Engineer: The target is from Drosophila melanogaster PDZ domain-containing protein 8 (Pdzd8): HQESLRRASALVSLNFVMQFLFHEFKNSNRVRKWFYRKLSIELDELISKTTTGKLLDKLTIKELELGDQFPDVKSLSVHNVELDKDEQRIENLDLLLDINYVGNFTTSIDADMVLGKKGSITLRVKQLSGMARLQFTRKPYTHWSISFLGDPELILDIESKYQGRQMQSNITNLISNQIRKAVRRKHTLPNYKLRYKP

The starting antibody Fv is: VH: QVQLVQSGAEVKKPGASVKVSCKASGGTFSSYTIHWVRQAPGQGLEWIGYIIPLFGITGYNQKFKNRVTMTRDTSTSTAYMELSRLRSEDTAVYYCARGSYTSSGYEYFDYWGQGTTLTVSS VL: DIQMTQSPSSLSASVGDRVTITCKASQSVSYSGDSYMNWYQQKPGKAPKLLIYAASSLQSGVPSRFSGSGSGTDFTLTISPVQAEDFATYYCQQSYSDPYTFGAGTKLELK

Predicted starting complex, target first:
Amino acid sequence: HQESLRRASALVSLNFVMQFLFHEFKNSNRVRKWFYRKLSIELDELISKTTTGKLLDKLTIKELELGDQFPDVKSLSVHNVELDKDEQRIENLDLLLDINYVGNFTTSIDADMVLGKKGSITLRVKQLSGMARLQFTRKPYTHWSISFLGDPELILDIESKYQGRQMQSNITNLISNQIRKAVRRKHTLPNYKLRYKP
Amino acid sequence: QVQLVQSGAEVKKPGASVKVSCKASGGTFSSYTIHWVRQAPGQGLEWIGYIIPLFGITGYNQKFKNRVTMTRDTSTSTAYMELSRLRSEDTAVYYCARGSYTSSGYEYFDYWGQGTTLTVSS
Amino acid sequence: DIQMTQSPSSLSASVGDRVTITCKASQSVSYSGDSYMNWYQQKPGKAPKLLIYAASSLQSGVPSRFSGSGSGTDFTLTISPVQAEDFATYYCQQSYSDPYTFGAGTKLELK
């Protein structure tokens, strides 16, 4: 009972510190460059996997806004700790986090197509929530990784245009579905494969 | 109203290729996904893949990835599926189907073509 | 790949009967309260016809004697009362993840 109250107070303090750091660094060129790089890699992978990639000349990230909130941590627990042979250093550390994000991360992507055709997508993340595993490991090399234990709750606001005109809702729904499928494939166990290293 | 009309039956020898067409009428073609599904004699349904006509984006079942090519011609509202290096086990009825999405993001096949029978025999 | 197991594989019924067909997915096909499960009817020599989408939503033009229910991994198609035109094969299909997969089918036959 008293332990639960102390943990709740610690979480409030943690969330306050994280929100403060987020607002201090969200406009940092280094942080924004990191997000541009990660998004560009995902876009390049998308293009290289389609046989229609020759219809696309160029994808350009026109806008990247990190939003107004850092993810809120509703619970945090240590799932697993492993030490090295000498029991001096942490070899593995697994954390379980219940997170809720409502920060309105926004990106706009323009597509230059063959024959001078143009498309654009503006994506805003309204909600991303779920139980996540945050892992530190030294093998095969020192890094952190993050994944969701089950499919996260993901609410997206999508606007899409073709030749300057808003696309039909069926196309916008299709794009939303593809994004949800990509999150399930790449960021949710058991399909977790991504490792994040600065 | 919405109709998908497929090309006629084909008889092919092993090792050949076949190209099946699916012409849409009575609705918007480019804003809907076109899926291909086959059914071997006396068997169930097997998903082959899709094309999104507006962008020409395709996705293939890994089983067929090296042998199937899906294309479209938006000016004629027609989707195509080409299957190469045919084998006797490719004998089946091949269907095209229109994929529709809801605002919640789930897809269903609301209209189907009549089917194209492919026979692969020596 | 998500495997779809339908039961029974065949079923005999009389006109007027209540028929229940089940479909079990090898993993959940539900997300945020939505179920990515569709049901199709196929008569011999004909293309499949959509009956139910999103587990329980009735397609336009489909009689109300067809109903669907379930979530997660377990889904049910119910026909009540069975009519003469309902003797056909029924397939469930998930649209949750690629590749999309179908059940093996349930053949409904006149008793």

Where is the site?

Analyst: It centres on the target's helical stretch from Asn170 to Arg184, with flanking patches around Asp151, Tyr162 and Thr52. All structures and outcomes here are computed, and none comes from an assay. Numbering is sequential along each chain, and antibody residues are marked heavy or light. The starting antibody has no reliable pose.

Engineer: What does heavy Ser31→Asn + Thr33→Ala + Leu54→Met do?

Analyst: Predicted binding stays just as poor. These CDR-H1 and CDR-H2 edits yield no dependable pose, leaving no contacts to interpret.

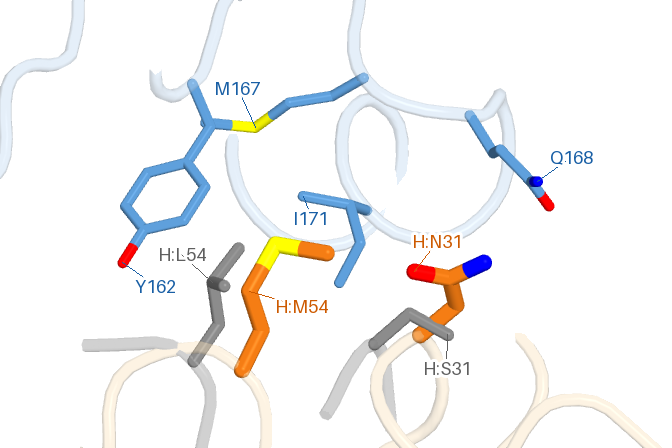
Heavy Ser31→Asn + Leu54→Met with target Tyr162, Met167 and Ile171, showing old side chains in gray, new ones in orange and target residues in blue. Each close-up shows one of several predicted models, with close polar atoms joined by dashes; the text follows the consensus of the predictions, so the two can differ.

Engineer: And heavy Ser31→Asn + Thr33→Ala + Ser104→Glu?

Analyst: No improvement is predicted. With an acid added to CDR-H3, the antibody's placement remains uncertain.

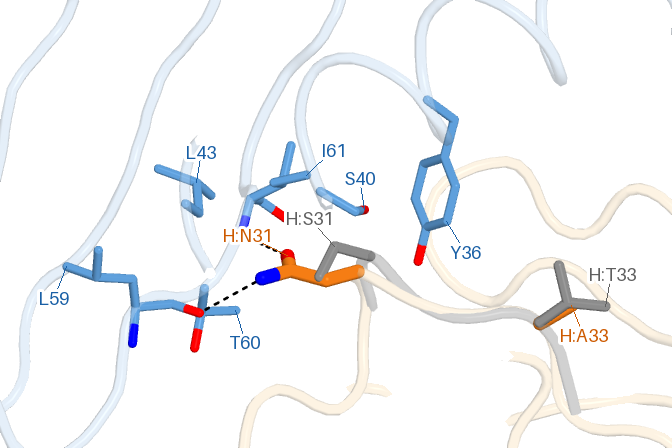
Heavy Ser31→Asn + Thr33→Ala with target Tyr36, Leu43 and Leu59, the old binder overlaid on the new pose.

Engineer: What about heavy Ser31→Asn + Thr33→Ala + light Ser32→Lys?

Analyst: It is expected to fare equally poorly. Pairing the CDR-H1 edits with a positive charge in CDR-L1 does not settle the pose, so the start remains the running best.

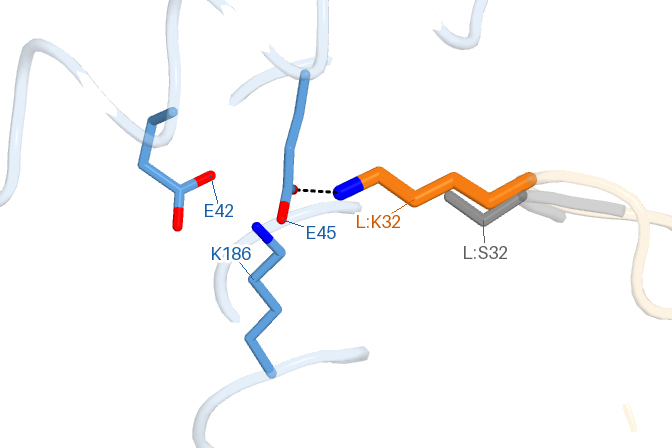
Light Ser32→Lys with target Glu42, Glu45 and Lys186, the old binder overlaid on the new pose.

Engineer: How does heavy Ile57→Tyr + light Tyr31→Phe + light Ser57→Asn fare?

Analyst: Predicted affinity rises sharply, and a credible pose appears. Light Phe31 in CDR-L1 nestles against target Pro152, Leu154, Arg180, Val183 and Arg184, while its backbone hydrogen-bonds to Asp151. Losing the hydroxyl may suit that largely nonpolar pocket. Heavy Tyr57 in CDR-H2 only grazes target Thr50 to Thr52, and light Asn57 in CDR-L2 makes no lasting contact. No edit is isolated, and all three enter the running best.

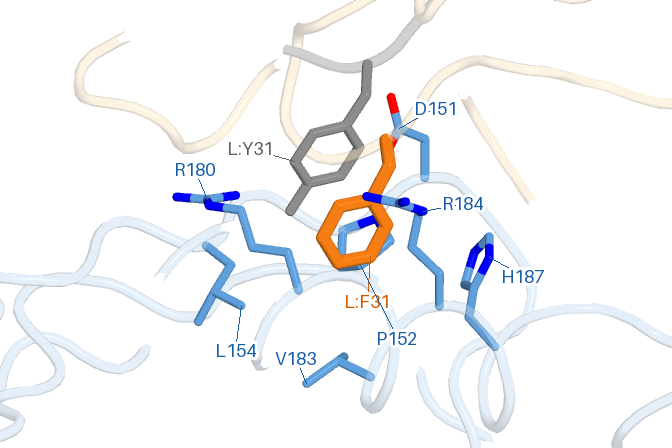
Light Tyr31→Phe with target Pro152, Leu154, Arg180, Val183 and Arg184.

Engineer: What comes of heavy Leu54→Ile + heavy Ser103→Asp + light Ser30→Arg?

Analyst: This variant is predicted to be advantageous and becomes the running best. Light Ser30 hardly reaches target Asp151, whereas arginine forms a salt bridge with it, a plausible contributor. Heavy Ile54 has less contact with target Ile171 than leucine does, and heavy position 103 stays marginal. Elsewhere, light Ser32 gains a hydrogen bond to target Arg180, while heavy Tyr101 loses a backbone bond to target Asn173.

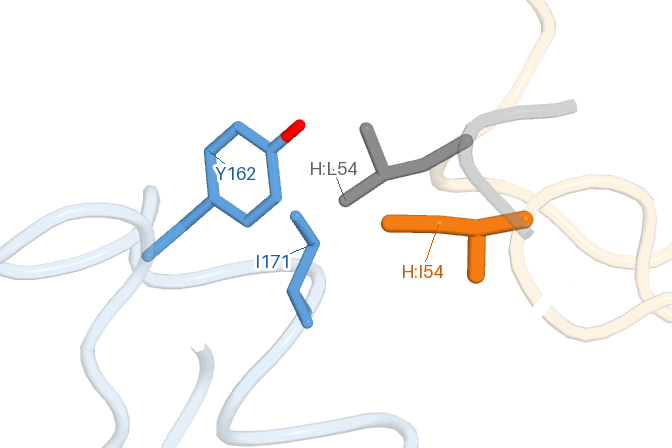
Heavy Leu54→Ile with target Tyr162 and Ile171.

Engineer: And heavy Phe55→Trp alone?

Analyst: It is predicted to be tolerated, without gain. Phenylalanine here in CDR-H2 just brushes target Leu174. Tryptophan lies against target Ile171, Leu174 and Ile175 and adds backbone hydrogen bonds to Thr50 and Thr52. These richer contacts do not explain the flat result, and the running best stands.

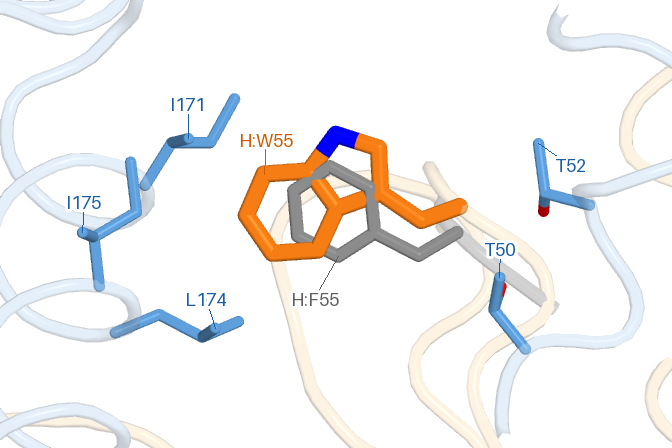
Heavy Phe55→Trp with target Thr50, Thr52, Ile171, Leu174 and Ile175.

Engineer: What about heavy Tyr57→Phe + Thr102→Asp?

Analyst: Predicted affinity is about level, so neither is kept. The ring at heavy 57 shifts from target Leu46 to Thr52, Leu55 and Leu56. Heavy 102 in CDR-H3 keeps its hydrogen bond to target Asn173, presumably because that bond uses the backbone.

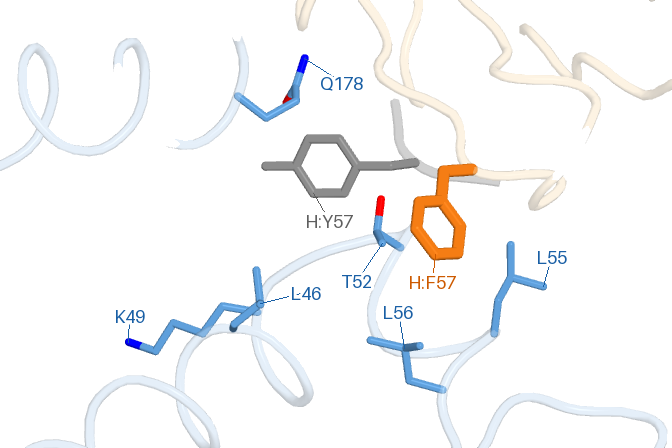
Heavy Tyr57→Phe with target Leu46, Thr52, Leu55 and Leu56.

Engineer: What does light Ser97→Asp do?

Analyst: It is expected to be neutral. This CDR-L3 position goes from no stable contact to a salt bridge with target Arg185. The cost of stripping water from both charges may cancel the benefit. The running best is unchanged.

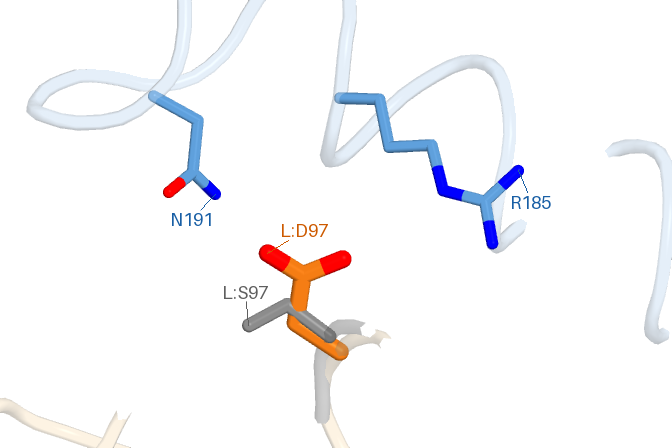
Light Ser97→Asp with target Arg185 and Asn191.

Engineer: And heavy Asp103→Ser + heavy Gly105→Ser + light Ser32→His?

Analyst: That is predicted to be severely damaging, with no trustworthy pose, and is dropped. In the running best, light Ser32 hydrogen-bonds to target Asp151, Pro152, Leu154 and Arg180, and the heavy Gly105 backbone bonds to target Asn177. Larger side chains may not fit at either place. Heavy 103 has only a glancing contact, but the blame cannot be assigned.

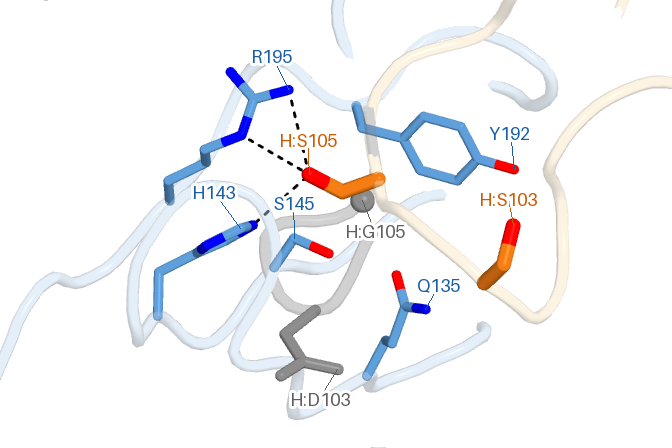
Heavy Asp103→Ser + Gly105→Ser with target His143, Tyr192 and Arg195, the old binder overlaid on the new pose.

Engineer: How does heavy Tyr57→Phe + Thr58→Pro fare?

Analyst: It is expected to help slightly, and both edits join the running best. Heavy Phe57 again trades target Leu46 for Thr52, Leu55 and Leu56. Heavy Pro58 rests on target Thr51, where threonine has no persistent contact. Since the earlier Phe57 variant is neutral, proline may add packing or stiffen the loop, though that variant also differs at heavy 102.

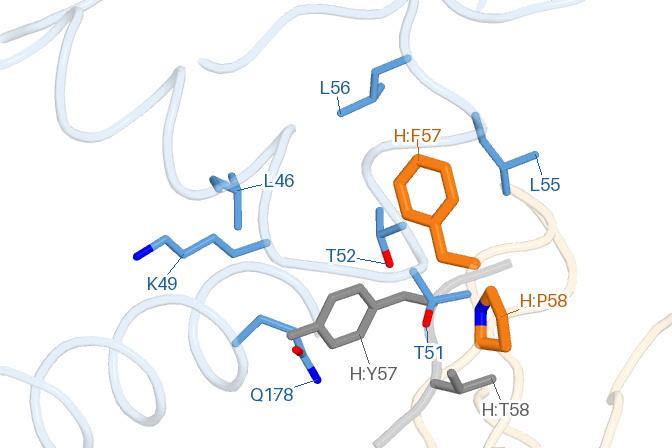
Heavy Tyr57→Phe + Thr58→Pro with target Thr51, Thr52, Leu55 and Leu56.

Engineer: What about light Phe31→Asp?

Analyst: Predicted affinity falls, so phenylalanine stays. Aspartate forms salt bridges with target Arg180 and Arg184 but gives up the ring's packing against them and against Pro152, Leu154 and Val183. This single edit suggests that filling the pocket matters more than matching its charges.

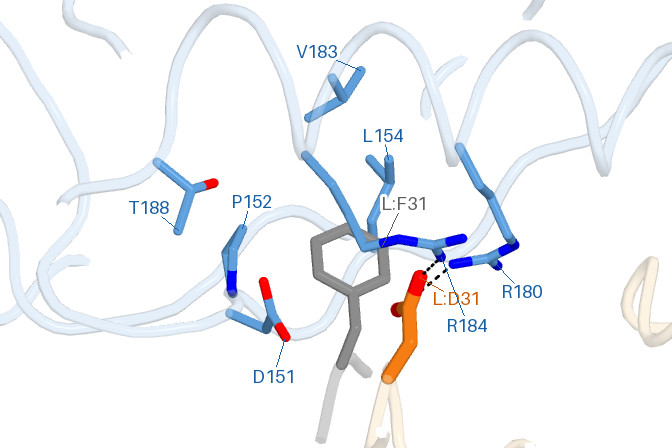
Light Phe31→Asp with target Pro152, Leu154, Arg180 and Arg184.

Engineer: And heavy Ser31→Met + Phe55→Tyr?

Analyst: Predicted affinity rises, making this the running best. Heavy Met31 in CDR-H1 loses serine's hydrogen bond to target Gln168 but keeps the backbone bond to Asn170 and the contact with Ile171. The heavy 55 ring stays on target Tyr162 and exchanges Met113 for Ile171, while heavy Phe57 picks up target Met113. Better coverage of this hydrophobic patch may explain the pair's gain.

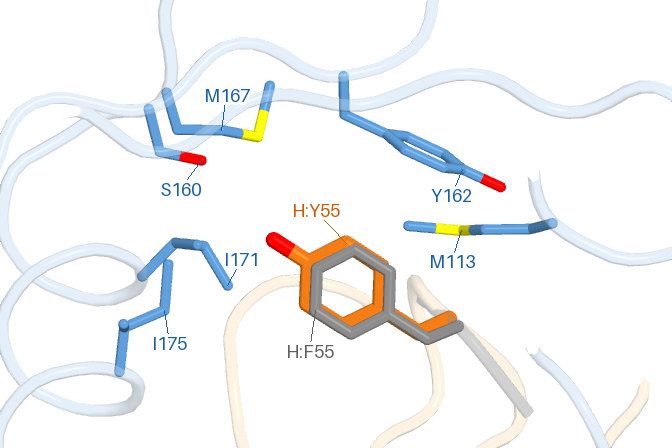
Heavy Phe55→Tyr with target Met113, Tyr162 and Ile171.

Engineer: What comes of heavy Ile54→Tyr + Tyr101→Asn?

Analyst: The pair is expected to hurt badly, leaving no reliable pose, and is set aside. Heavy Ile54 sits against target Tyr162 and Met167, and heavy Tyr101 in CDR-H3 lies along target Asn173, Leu174 and Asn177. The first edit may cause crowding, the second may remove needed packing, or both.

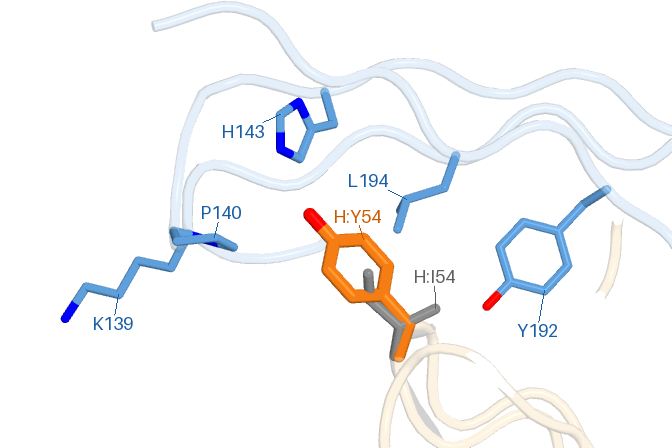
Heavy Ile54→Tyr with target Lys139, Pro140 and His143, the old binder overlaid on the new pose.

Engineer: And heavy Thr33→Phe + Ser104→Trp?

Analyst: Predicted affinity falls steeply and the pose becomes uncertain, so neither is kept. Heavy Thr33 only skims target Leu174, and heavy Ser104 bonds through its backbone to target Arg180. At least one position may lack room for a large ring.

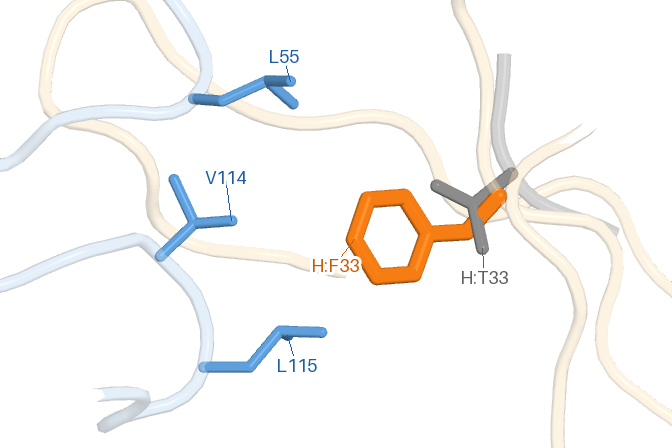
Heavy Thr33→Phe with target Leu55, Val114 and Leu115, the old binder overlaid on the new pose.

Engineer: Which design is best overall?

Analyst: The one carrying heavy Ser31→Met + Leu54→Ile + Phe55→Tyr + Ile57→Phe + Thr58→Pro + Ser103→Asp and light Ser30→Arg + Tyr31→Phe + Ser57→Asn. Its interface is confidently modelled, and its predicted binding is far better than the start's.

Its sequence is: VH: QVQLVQSGAEVKKPGASVKVSCKASGGTFSMYTIHWVRQAPGQGLEWIGYIIPIYGFPGYNQKFKNRVTMTRDTSTSTAYMELSRLRSEDTAVYYCARGSYTDSGYEYFDYWGQGTTLTVSS VL: DIQMTQSPSSLSASVGDRVTITCKASQSVRFSGDSYMNWYQQKPGKAPKLLIYAASNLQSGVPSRFSGSGSGTDFTLTISPVQAEDFATYYCQQSYSDPYTFGAGTKLELK

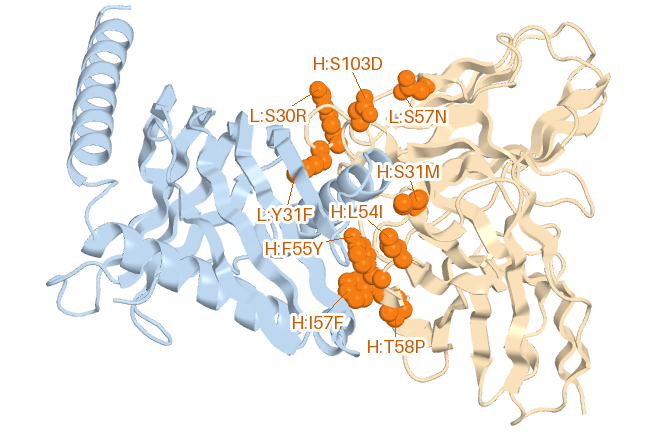
The whole final complex, with the target pale blue, the binder pale orange and side chains that differ from the start as orange spheres.

Engineer: What does this target want from a binder?

Analyst: In CDR-L1, the predictions favor a nonpolar ring at light 31 for the pocket by target Leu154, a positive charge at light 30 facing target Asp151, and a small hydrogen-bonding serine at light 32. Light Tyr36 and Tyr96 also engage target Arg184, while light Asp98 and Tyr100 hold target Lys181.

The predictions also favor hydrophobic or aromatic side chains at heavy 31, 54, 55 and 57, covering target Leu55, Met113, Tyr162 and Ile171. Along the central helix, they favor keeping heavy Tyr101 and small residues at heavy 33, 104 and 105, although that evidence comes from combined edits. They argue against adding bulk at those small positions, trading the light 31 ring for an acid, or assuming that extra contacts always raise predicted affinity.